Replacements at the interface between a designed minibinder and a YchJ family protein

The target is a YchJ family protein from Actinomycetes; the sequence used here may be only one domain of it.

Target sequence: MSHPTDPCPCGSGATLEQCCGPIIDGTRAAATAEELMRSRYSAFAVLRTDPGAHAHLLRSHHPRTRPESVRAVPGLEWSGLEVVETTGGHMGDETGTVTFRAHWRATIDGRTGVQTEQSRFERRGGRWVYTDGDVTEG

The binder is a helical minibinder of 75 residues.

Starting binder sequence: MSRWKRLLRRLFGDPLNFALAQSSFRRRMEEEGVTEDDLDDFLEDPENVDFAMSYPDGDLEEMLEEIIRRIRARR

The binder's second helix lies along a strand surface of the target. Its Leu20 packs against the target's Val73, Leu76, Trp78 and Trp104, and Leu16 against the target's Phe44, Trp78 and Phe100. Near the start of that helix, Asp14 forms a salt bridge with the target's Arg40. Helix 1 faces the target's loop from Pro67 to Gly75: Arg10 pairs with Glu68, while Phe12 covers Arg71, Val73 and Pro74. At the far end of helix 2, Arg27 pairs with the target's Asp109. Tyr55, Asp57 and Leu60 touch the loop from the other side.

All structures here are models, and every gain, loss or neutral effect is a computed estimate, not a measurement. Whether any of these designs binds in reality is unknown.

1. The first mutant carries three replacements: Ala21 to Leu, Tyr55 to Lys and Leu60 to Asn. In the template, here the starting design, Ala21 lies at the edge of the target's Val73, Tyr55 makes a backbone hydrogen bond to Arg71, and Leu60 packs on Pro74. It is a triple replacement whose consequences for binding are reported here: binding is predicted to worsen greatly. The model no longer places the binder reliably, so no new contacts can be read and the loss cannot be assigned to one replacement. The template stays as it was.

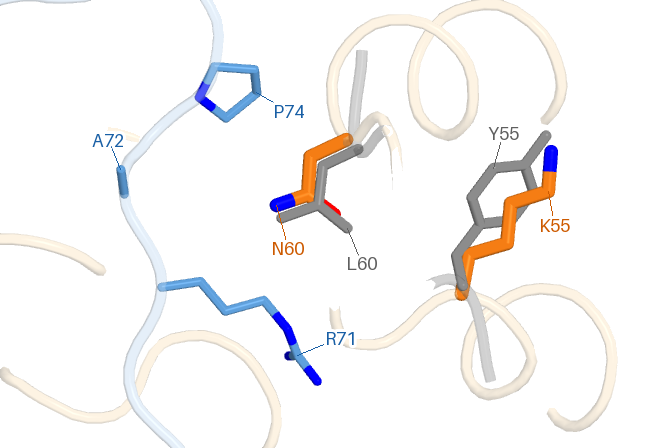
Leu60 to Asn and Tyr55 to Lys, with the old side chains in gray, the new ones in orange and the target's Arg71, Ala72 and Pro74 in blue. Only one of the repeated predictions is pictured each time, with dashes for its possible hydrogen bonds; the discussion ignores those that don't recur across predictions.

2. The next mutant has Arg27 to Asp, in helix 2. Arg27 forms a salt bridge with the target's Asp109 and also packs on the target's Arg111, despite the like charge. This replacement renders the binder less potent at binding the target, by prediction, and it is not kept. Asp27 now pairs with Arg111 instead, so one salt bridge is traded for another. The shorter side chain gives up the packing on Arg111, which may be part of the cost.

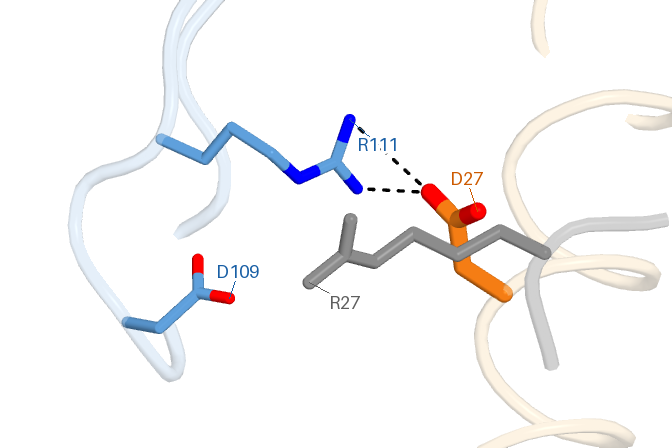
Arg27 to Asp, beside the target's Asp109 and Arg111.

3. This mutant combines Arg10 to Phe, Leu11 to Phe and Ala21 to Ile. In the template, Arg10 pairs with the target's Glu68, Leu11 packs on Arg71, and Ala21 lies at the edge of Val73. Let's talk about the three together: they are predicted to hurt binding to the target badly. The binder again has no dependable placement in the model. Losing the positive charge opposite Glu68 may contribute, but the replacements cannot be separated. The template is unchanged.

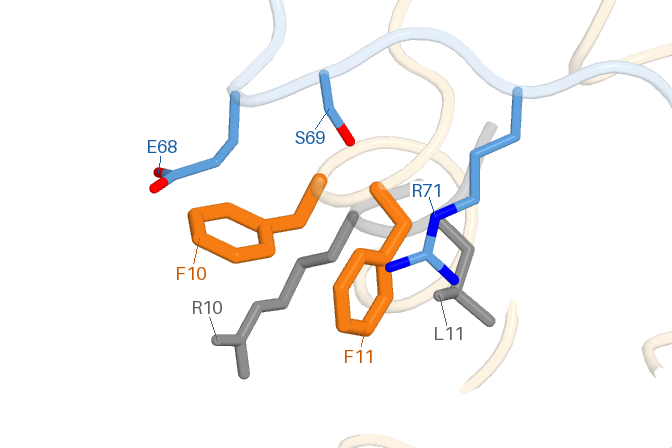
Leu11 to Phe and Arg10 to Phe, near the target's Glu68, Ser69 and Arg71.

4. Position 27 returns, now as Arg27 to Tyr. The template's Arg27 has its salt bridge with the target's Asp109 and its packing on Arg111. The binder with Tyr27 is predicted to outbind the template, and it becomes the new one. Tyr27 packs on the target's Ala106, Asp109 and Arg111 and keeps a hydrogen bond to Asp109. A likely reason is that an aromatic ring can cover this mixed surface while its hydroxyl still serves the polar neighbor. Nearby, Ser24 gains a hydrogen bond to the backbone of Pro74, though Asn17 loses its hydrogen bond to Trp78.

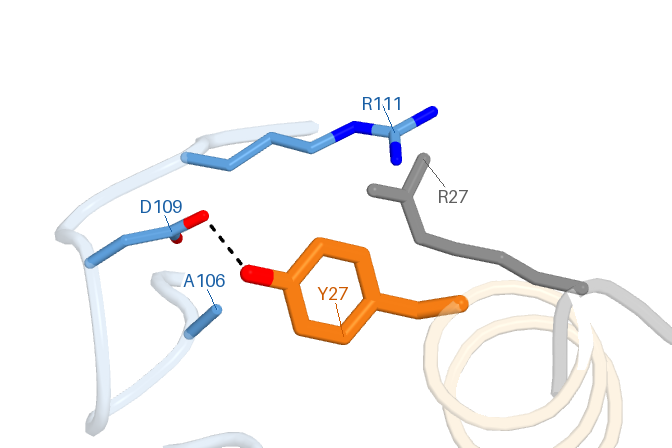
Arg27 to Tyr, with the target's Ala106, Asp109 and Arg111.

5. With Tyr27 in place, the next mutant has Glu30 to Asp, one helical turn further along. Glu30 forms a salt bridge with the target's Arg111. It is a replacement whose consequences for binding are reported here: binding is predicted to worsen, and Glu30 stays. Asp30 has no steady contact with the target. It carries the same charge on a shorter side chain, so it probably falls short of Arg111. The salt bridge between the binder's Arg26 and the target's Glu137 is also lost.

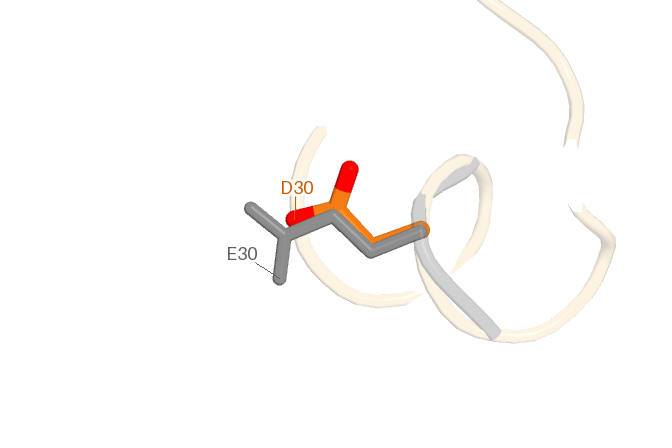
Glu30 to Asp, with the old binder laid onto the new pose; no target residue is close enough to be drawn.

6. This mutant has Leu60 to Glu, in helix 5. In the current template, Leu60 packs on the target's Arg71. The replacement renders the binder much more potent at binding the target, according to the prediction, and Glu60 joins Tyr27 in the template. Glu60 packs on both Arg71 and Pro74 and forms a salt bridge with Arg71. The likely reason is simple: a negative charge suits this positive residue better than a greasy side chain does. The binder's Arg10 also regains its salt bridge with Glu68, and Leu11 gains backbone hydrogen bonding to Ser69.

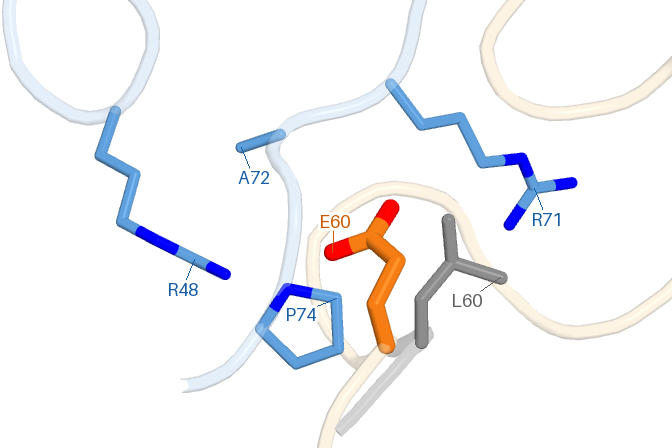
Leu60 to Glu, with the target's Arg48, Arg71, Ala72 and Pro74.

7. The next mutant has Ala19 to Val, in the middle of helix 2. Ala19 packs on the target's Val135. Let's talk about this small enlargement: it isn't predicted to change binding to the target, and the template keeps Ala19. Val19 reaches Gln115 and Glu137 as well as Val135. The site evidently has room for the larger side chain, but the extra contacts bring no predicted gain.

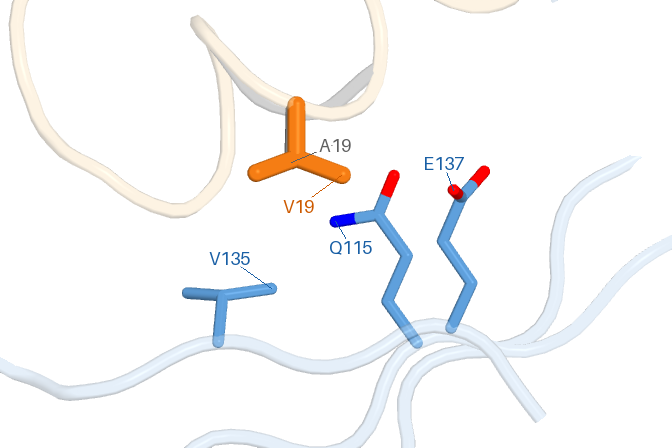
Ala19 to Val, with the target's Gln115, Val135 and Glu137.

8. Here the mutant has Asp14 to Asn, in the loop before helix 2. Asp14 forms a salt bridge with the target's Arg40, packs on Phe44 and hydrogen-bonds to His61. The binder with Asn14 is predicted to underperform the template, so Asp14 stays. Asn14 still packs on Phe44 and hydrogen-bonds to both Arg40 and His61. What it lacks is the negative charge, and losing that charge opposite Arg40 probably explains the drop.

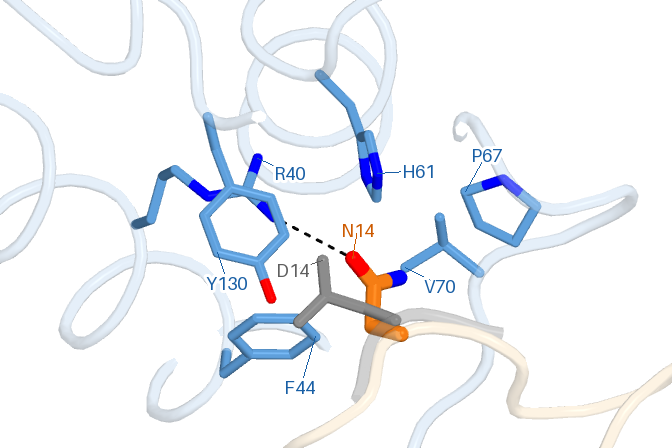
Asp14 to Asn, among the target's Arg40, Phe44, His61, Pro67, Val70 and Tyr130.

9. Three replacements come together: Leu20 to Met, Ser23 to Ala and Glu60 to Tyr. In the template, Leu20 packs on the target's Val73, Leu76, Trp78 and Trp104, Ser23 hydrogen-bonds to Glu137, and Glu60 pairs with Arg71. It is a combination whose consequences for binding are reported here: binding is predicted to worsen greatly, and none of it is kept. Met20 keeps all the old packing and adds Glu77. Ala23 touches Trp104 but cannot hydrogen-bond through its side chain, and Tyr60 packs only on Pro74. Loss of the charge pair with Arg71 is a plausible factor, though the trio cannot be untangled.

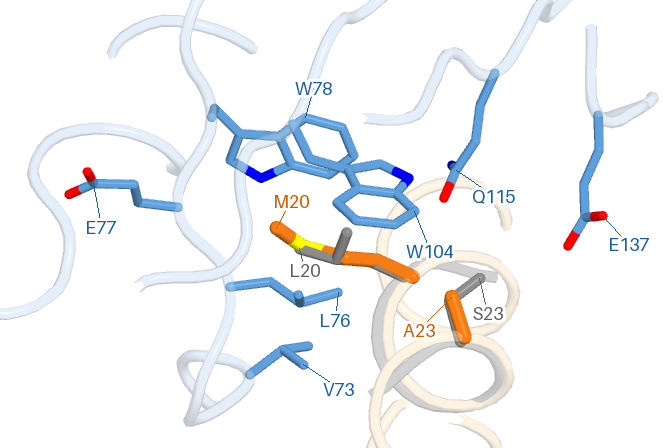
Leu20 to Met and Ser23 to Ala, with the target's Val73, Leu76, Glu77, Trp78, Trp104, Gln115 and Glu137.

10. This mutant has Leu20 to Trp alone. Leu20 sits over the target's Val73, Leu76, Trp78 and Trp104, and its backbone hydrogen-bonds to Gln115. The replacement renders the binder far less potent at binding the target in the prediction, and Leu20 remains. Trp20 packs on Val73, Leu76, Trp104 and Ala106, but loses Trp78 and the backbone hydrogen bond to Gln115. The much larger side chain probably doesn't fit without shifting the helix.

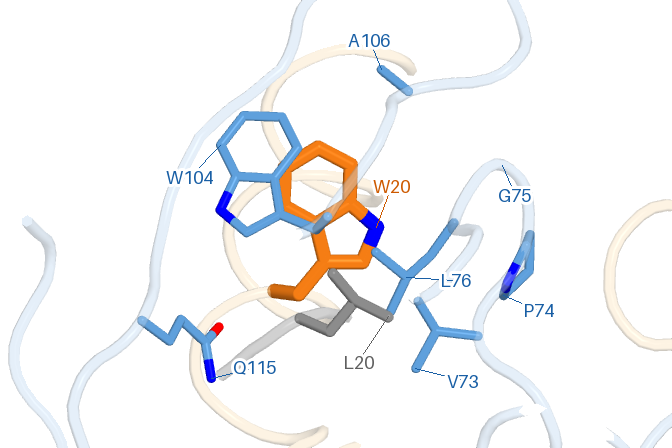
Leu20 to Trp, with the target's Val73, Pro74, Gly75, Leu76, Trp104, Ala106 and Gln115.

11. The next mutant joins Leu11 to Tyr, Gly13 to Phe and Glu30 to Asp. Leu11 packs on the target's Arg71 and makes backbone hydrogen bonds to Ser69 and Arg71, Gly13 shares a backbone hydrogen bond with Ser69, and Glu30 now only grazes Arg111. Let's talk about this trio: it is predicted to hurt binding to the target severely, and the template stands. Tyr11 still packs on Arg71 and Phe13 packs on Pro67, but the listed backbone hydrogen bonds of both positions are gone. The larger side chains may push the two backbones apart. Asp30 makes no steady contact, and its share of the loss is unknown.

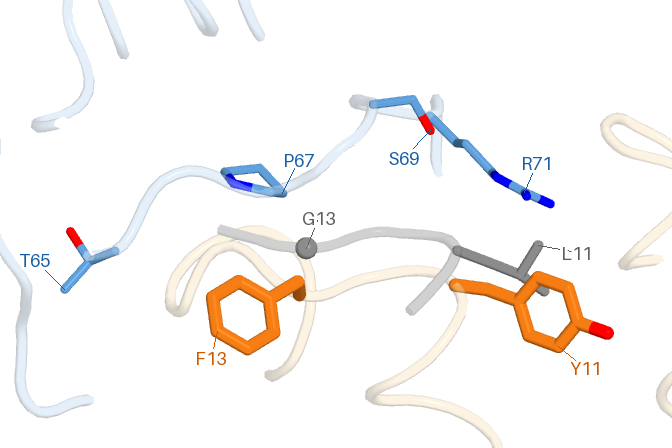
Leu11 to Tyr and Gly13 to Phe, near the target's Thr65, Pro67, Ser69 and Arg71.

12. Here Ser23 to Asp is the only replacement. Ser23 hydrogen-bonds to the target's Glu137. The binder with Asp23 is predicted to underperform the template, which keeps Ser23. Asp23 packs on Trp104 and hydrogen-bonds to Gln115, but it puts a negative charge close to Glu137, and repulsion is the likely problem. The backbone hydrogen bonds from Leu16 and Leu20 to Gln115 also disappear.

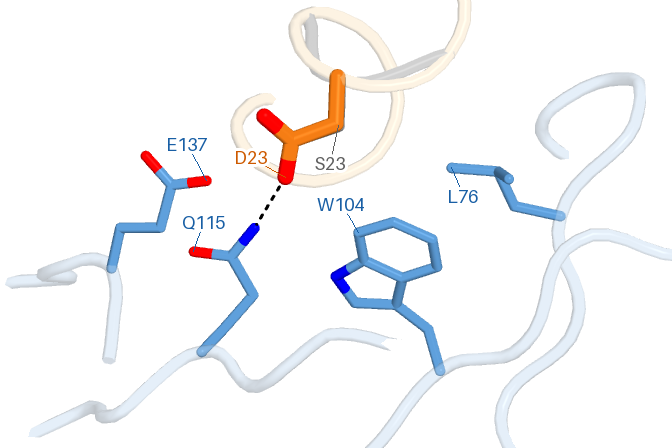
Ser23 to Asp, with the target's Leu76, Trp104, Gln115 and Glu137.

13. This mutant has Ala19 to Lys, Ser23 to Arg and Asp57 to Met. In the template, Ala19 packs on the target's Val135, Ser23 hydrogen-bonds to Glu137, and Asp57 lies at the edge of Arg71. It is a triple replacement whose consequences for binding are reported here: binding is predicted to improve, and all three changes enter the template beside Tyr27 and Glu60. Lys19 packs on Gln115, Val135 and Glu137; Arg23 packs on Leu76 and Trp104 and forms a salt bridge with Glu137; Met57 packs on His54 and Arg71. Positive charge near Glu137 is a likely help, but the three contributions aren't separated.

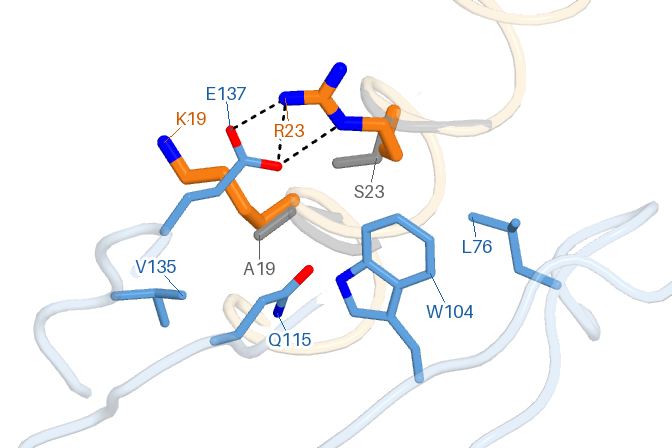
Ser23 to Arg and Ala19 to Lys, with the target's Leu76, Trp104, Gln115, Val135 and Glu137.

14. The next mutant has Asp14 to Phe, Ala52 to Glu and Pro56 to Asp. Asp14 pairs with the target's Arg40 and packs on Phe44, though the target's Glu117 lies close with a like charge. Ala52 and Pro56 lie at the edge of Arg71. The trio renders the binder far less potent at binding the target, as modelled, and the template is unchanged. Phe14 packs on Phe44, Leu57, Leu58, His61, Pro67 and Val70, a broad set of contacts that doesn't rescue the design. The lost charge opposite Arg40 may matter, but the other two replacements cloud the answer.

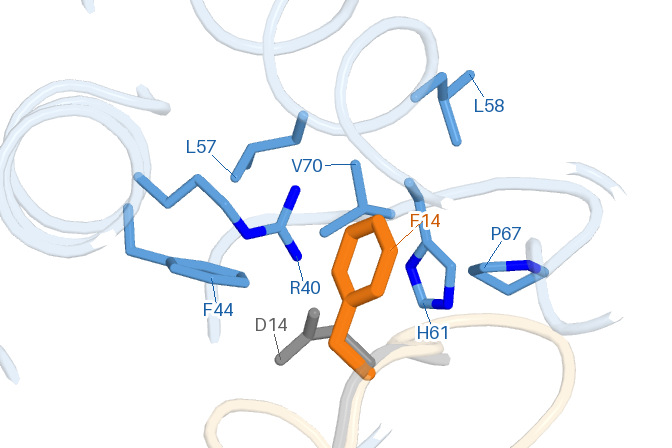
Asp14 to Phe, among the target's Arg40, Phe44, Leu57, Leu58, His61, Pro67 and Val70.

15. This mutant has Glu60 to Asp. Glu60 packs on the target's Arg71 and Pro74 and forms the salt bridge with Arg71. Let's talk about this one-carbon shortening: it is predicted to hurt binding to the target, and Glu60 stays. Asp60 shows the same packing and the same salt bridge, so the contacts don't explain the loss. The shorter side chain may simply hold them less well.

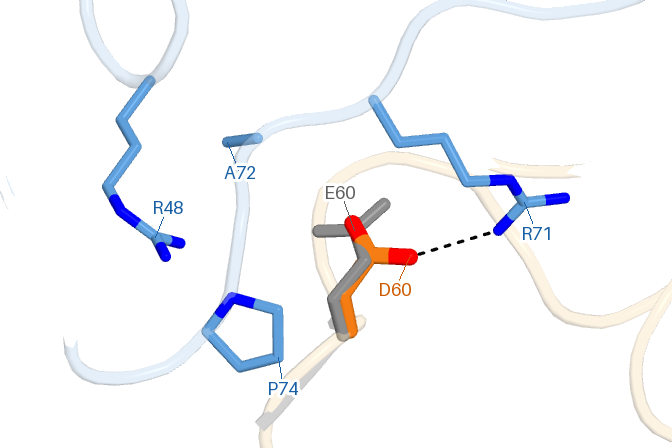
Glu60 to Asp, with the target's Arg48, Arg71, Ala72 and Pro74.

16. Three replacements meet along helix 2 and the loop before it: Asp14 to Ile, Lys19 to Tyr and Arg23 to His. Asp14 and Arg23 hold salt bridges with the target's Arg40 and Glu137, while Lys19 packs on Gln115, Val135 and Glu137. The binder with these three is predicted to underperform the template by a wide margin, and none is carried forward. Ile14 keeps only the packing on Phe44. Tyr19 keeps the packing of Lys19 and adds a hydrogen bond to Gln115, while His23 hydrogen-bonds to Arg111. The loss of two salt bridges is the likeliest common thread, without showing which matters more.

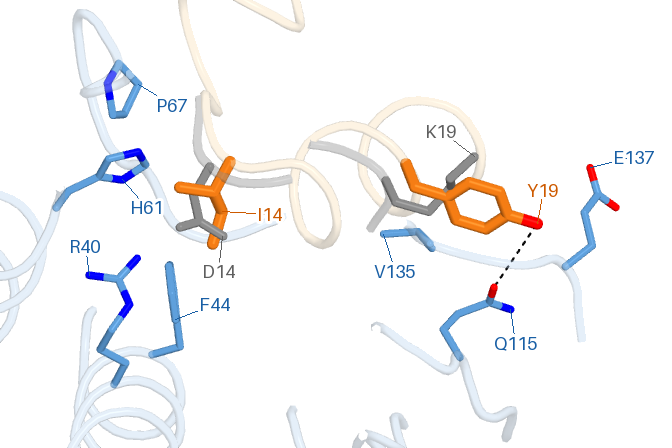
Asp14 to Ile and Lys19 to Tyr, with the target's Arg40, Phe44, His61, Pro67, Gln115, Val135 and Glu137.

17. This mutant has Phe12 to Arg, in helix 1. Phe12 packs on the target's Arg71, Ala72, Val73 and Pro74. It is a replacement whose consequences for binding are reported here: binding is predicted to worsen greatly, and Phe12 stays. Arg12 finds no steady contact with the target. A charged side chain is probably a poor substitute for an aromatic ring on this largely nonpolar patch. The neighboring contacts of Arg10 with Glu68 and of Leu11 with Ser69 go too.

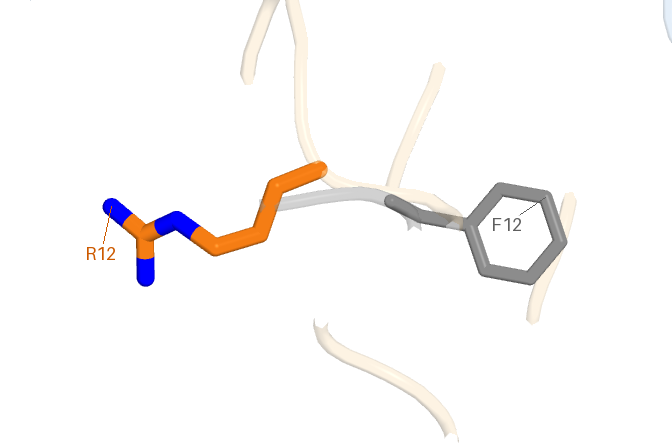
Phe12 to Arg, with the old binder laid onto the new pose; no target residue is close enough to be drawn.

18. The next mutant has Met57 to Phe. Met57 packs on the target's His54 and Arg71. The replacement renders the binder neither more nor less potent at binding the target, by prediction, and Met57 is retained. Phe57 keeps both contacts and adds Ser69. Either large nonpolar side chain seems to suit this spot.

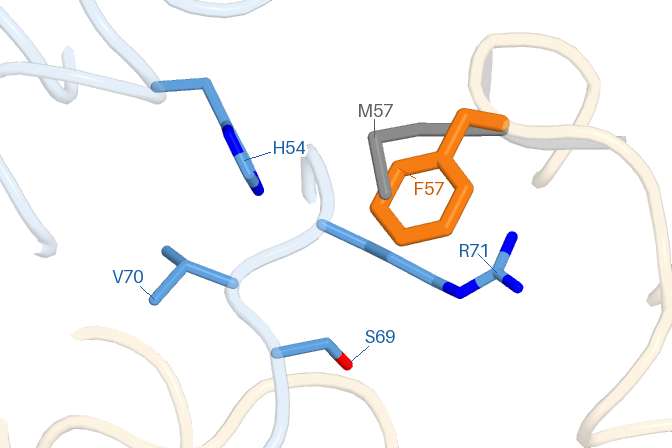
Met57 to Phe, with the target's His54, Ser69, Val70 and Arg71.

19. The last mutant has Arg10 to His, Asn17 to Ser and Glu60 to Arg. Arg10 pairs with the target's Glu68, Asn17 packs on Phe44 and hydrogen-bonds to the backbone of Arg71, and Glu60 pairs with Arg71. Let's talk about the three as a set: they are predicted to hurt binding to the target greatly, and the template stands. His10 and Ser17 only graze their neighbors. Arg60 packs on Pro74 and Arg48, with a like charge close to Arg48. Reversing the charge at position 60 probably costs binding, but its share can't be isolated.

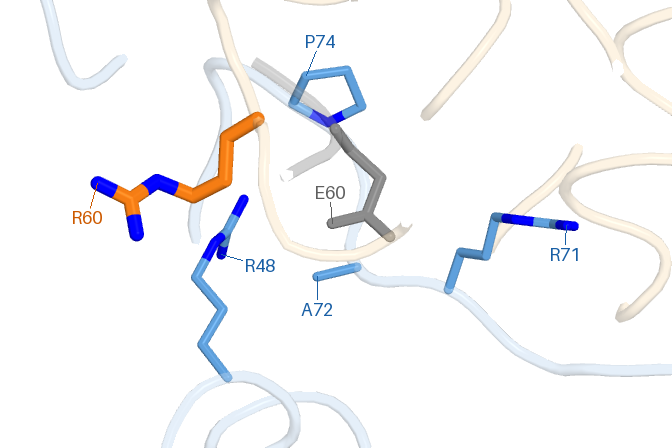
Glu60 to Arg, with the target's Arg48, Arg71, Ala72 and Pro74.

The overall best is therefore the design from the thirteenth mutant, carrying Ala19 to Lys, Ser23 to Arg, Arg27 to Tyr, Asp57 to Met and Leu60 to Glu. Its predicted binding is far better than that of the starting design, and its modelled interface is confident.

Final binder sequence: MSRWKRLLRRLFGDPLNFKLAQRSFRYRMEEEGVTEDDLDDFLEDPENVDFAMSYPMGDEEEMLEEIIRRIRARR

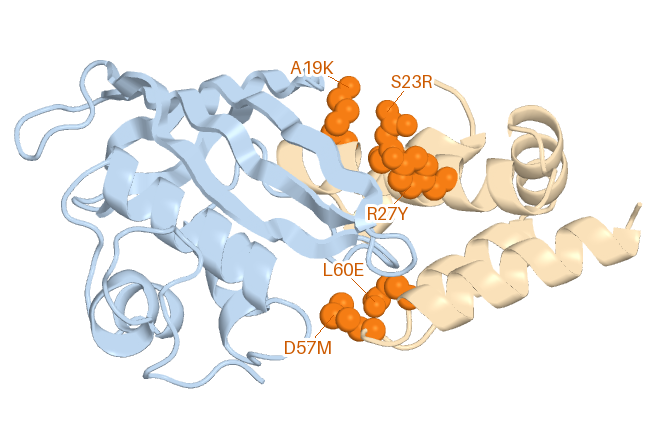
The whole final complex, with the target in pale blue, the binder in pale orange and the side chains that differ from the start as orange spheres.

What does this target want from a binder? The predictions favor a nonpolar core with charges matched around it. At the core, Leu20 sits against the target's Val73, Leu76, Trp78 and Trp104; tryptophan there is strongly disfavored, and methionine is untested on its own. Phe12 should stay aromatic over Ala72, Val73 and Pro74, since arginine loses the contact.

Around that core, the clearest charge lesson is position 60, where glutamate facing the target's Arg71 is strongly favored over leucine and is also better than aspartate. Position 14 favors aspartate opposite Arg40: asparagine alone is worse, and phenylalanine and isoleucine appear only in losing combinations. Near Glu137, a negative charge at position 23 is best avoided. Arginine there looks promising, as does lysine at 19, but both arrived together with Met57.

Position 27 favors tyrosine over both arginine and aspartate, beside Asp109 and Arg111. Position 30 favors glutamate over aspartate, at least in the template where that was tested alone. Position 57 accepts methionine or phenylalanine equally. Arg10, Leu11 and Asn17 make consistent contacts with the target's loop and are sensible to keep, although their replacements were only tried in groups. Finally, more contacts do not guarantee better predicted binding: valine at 19 gains some without benefit, and phenylalanine at 14 gains many in a design that fares far worse.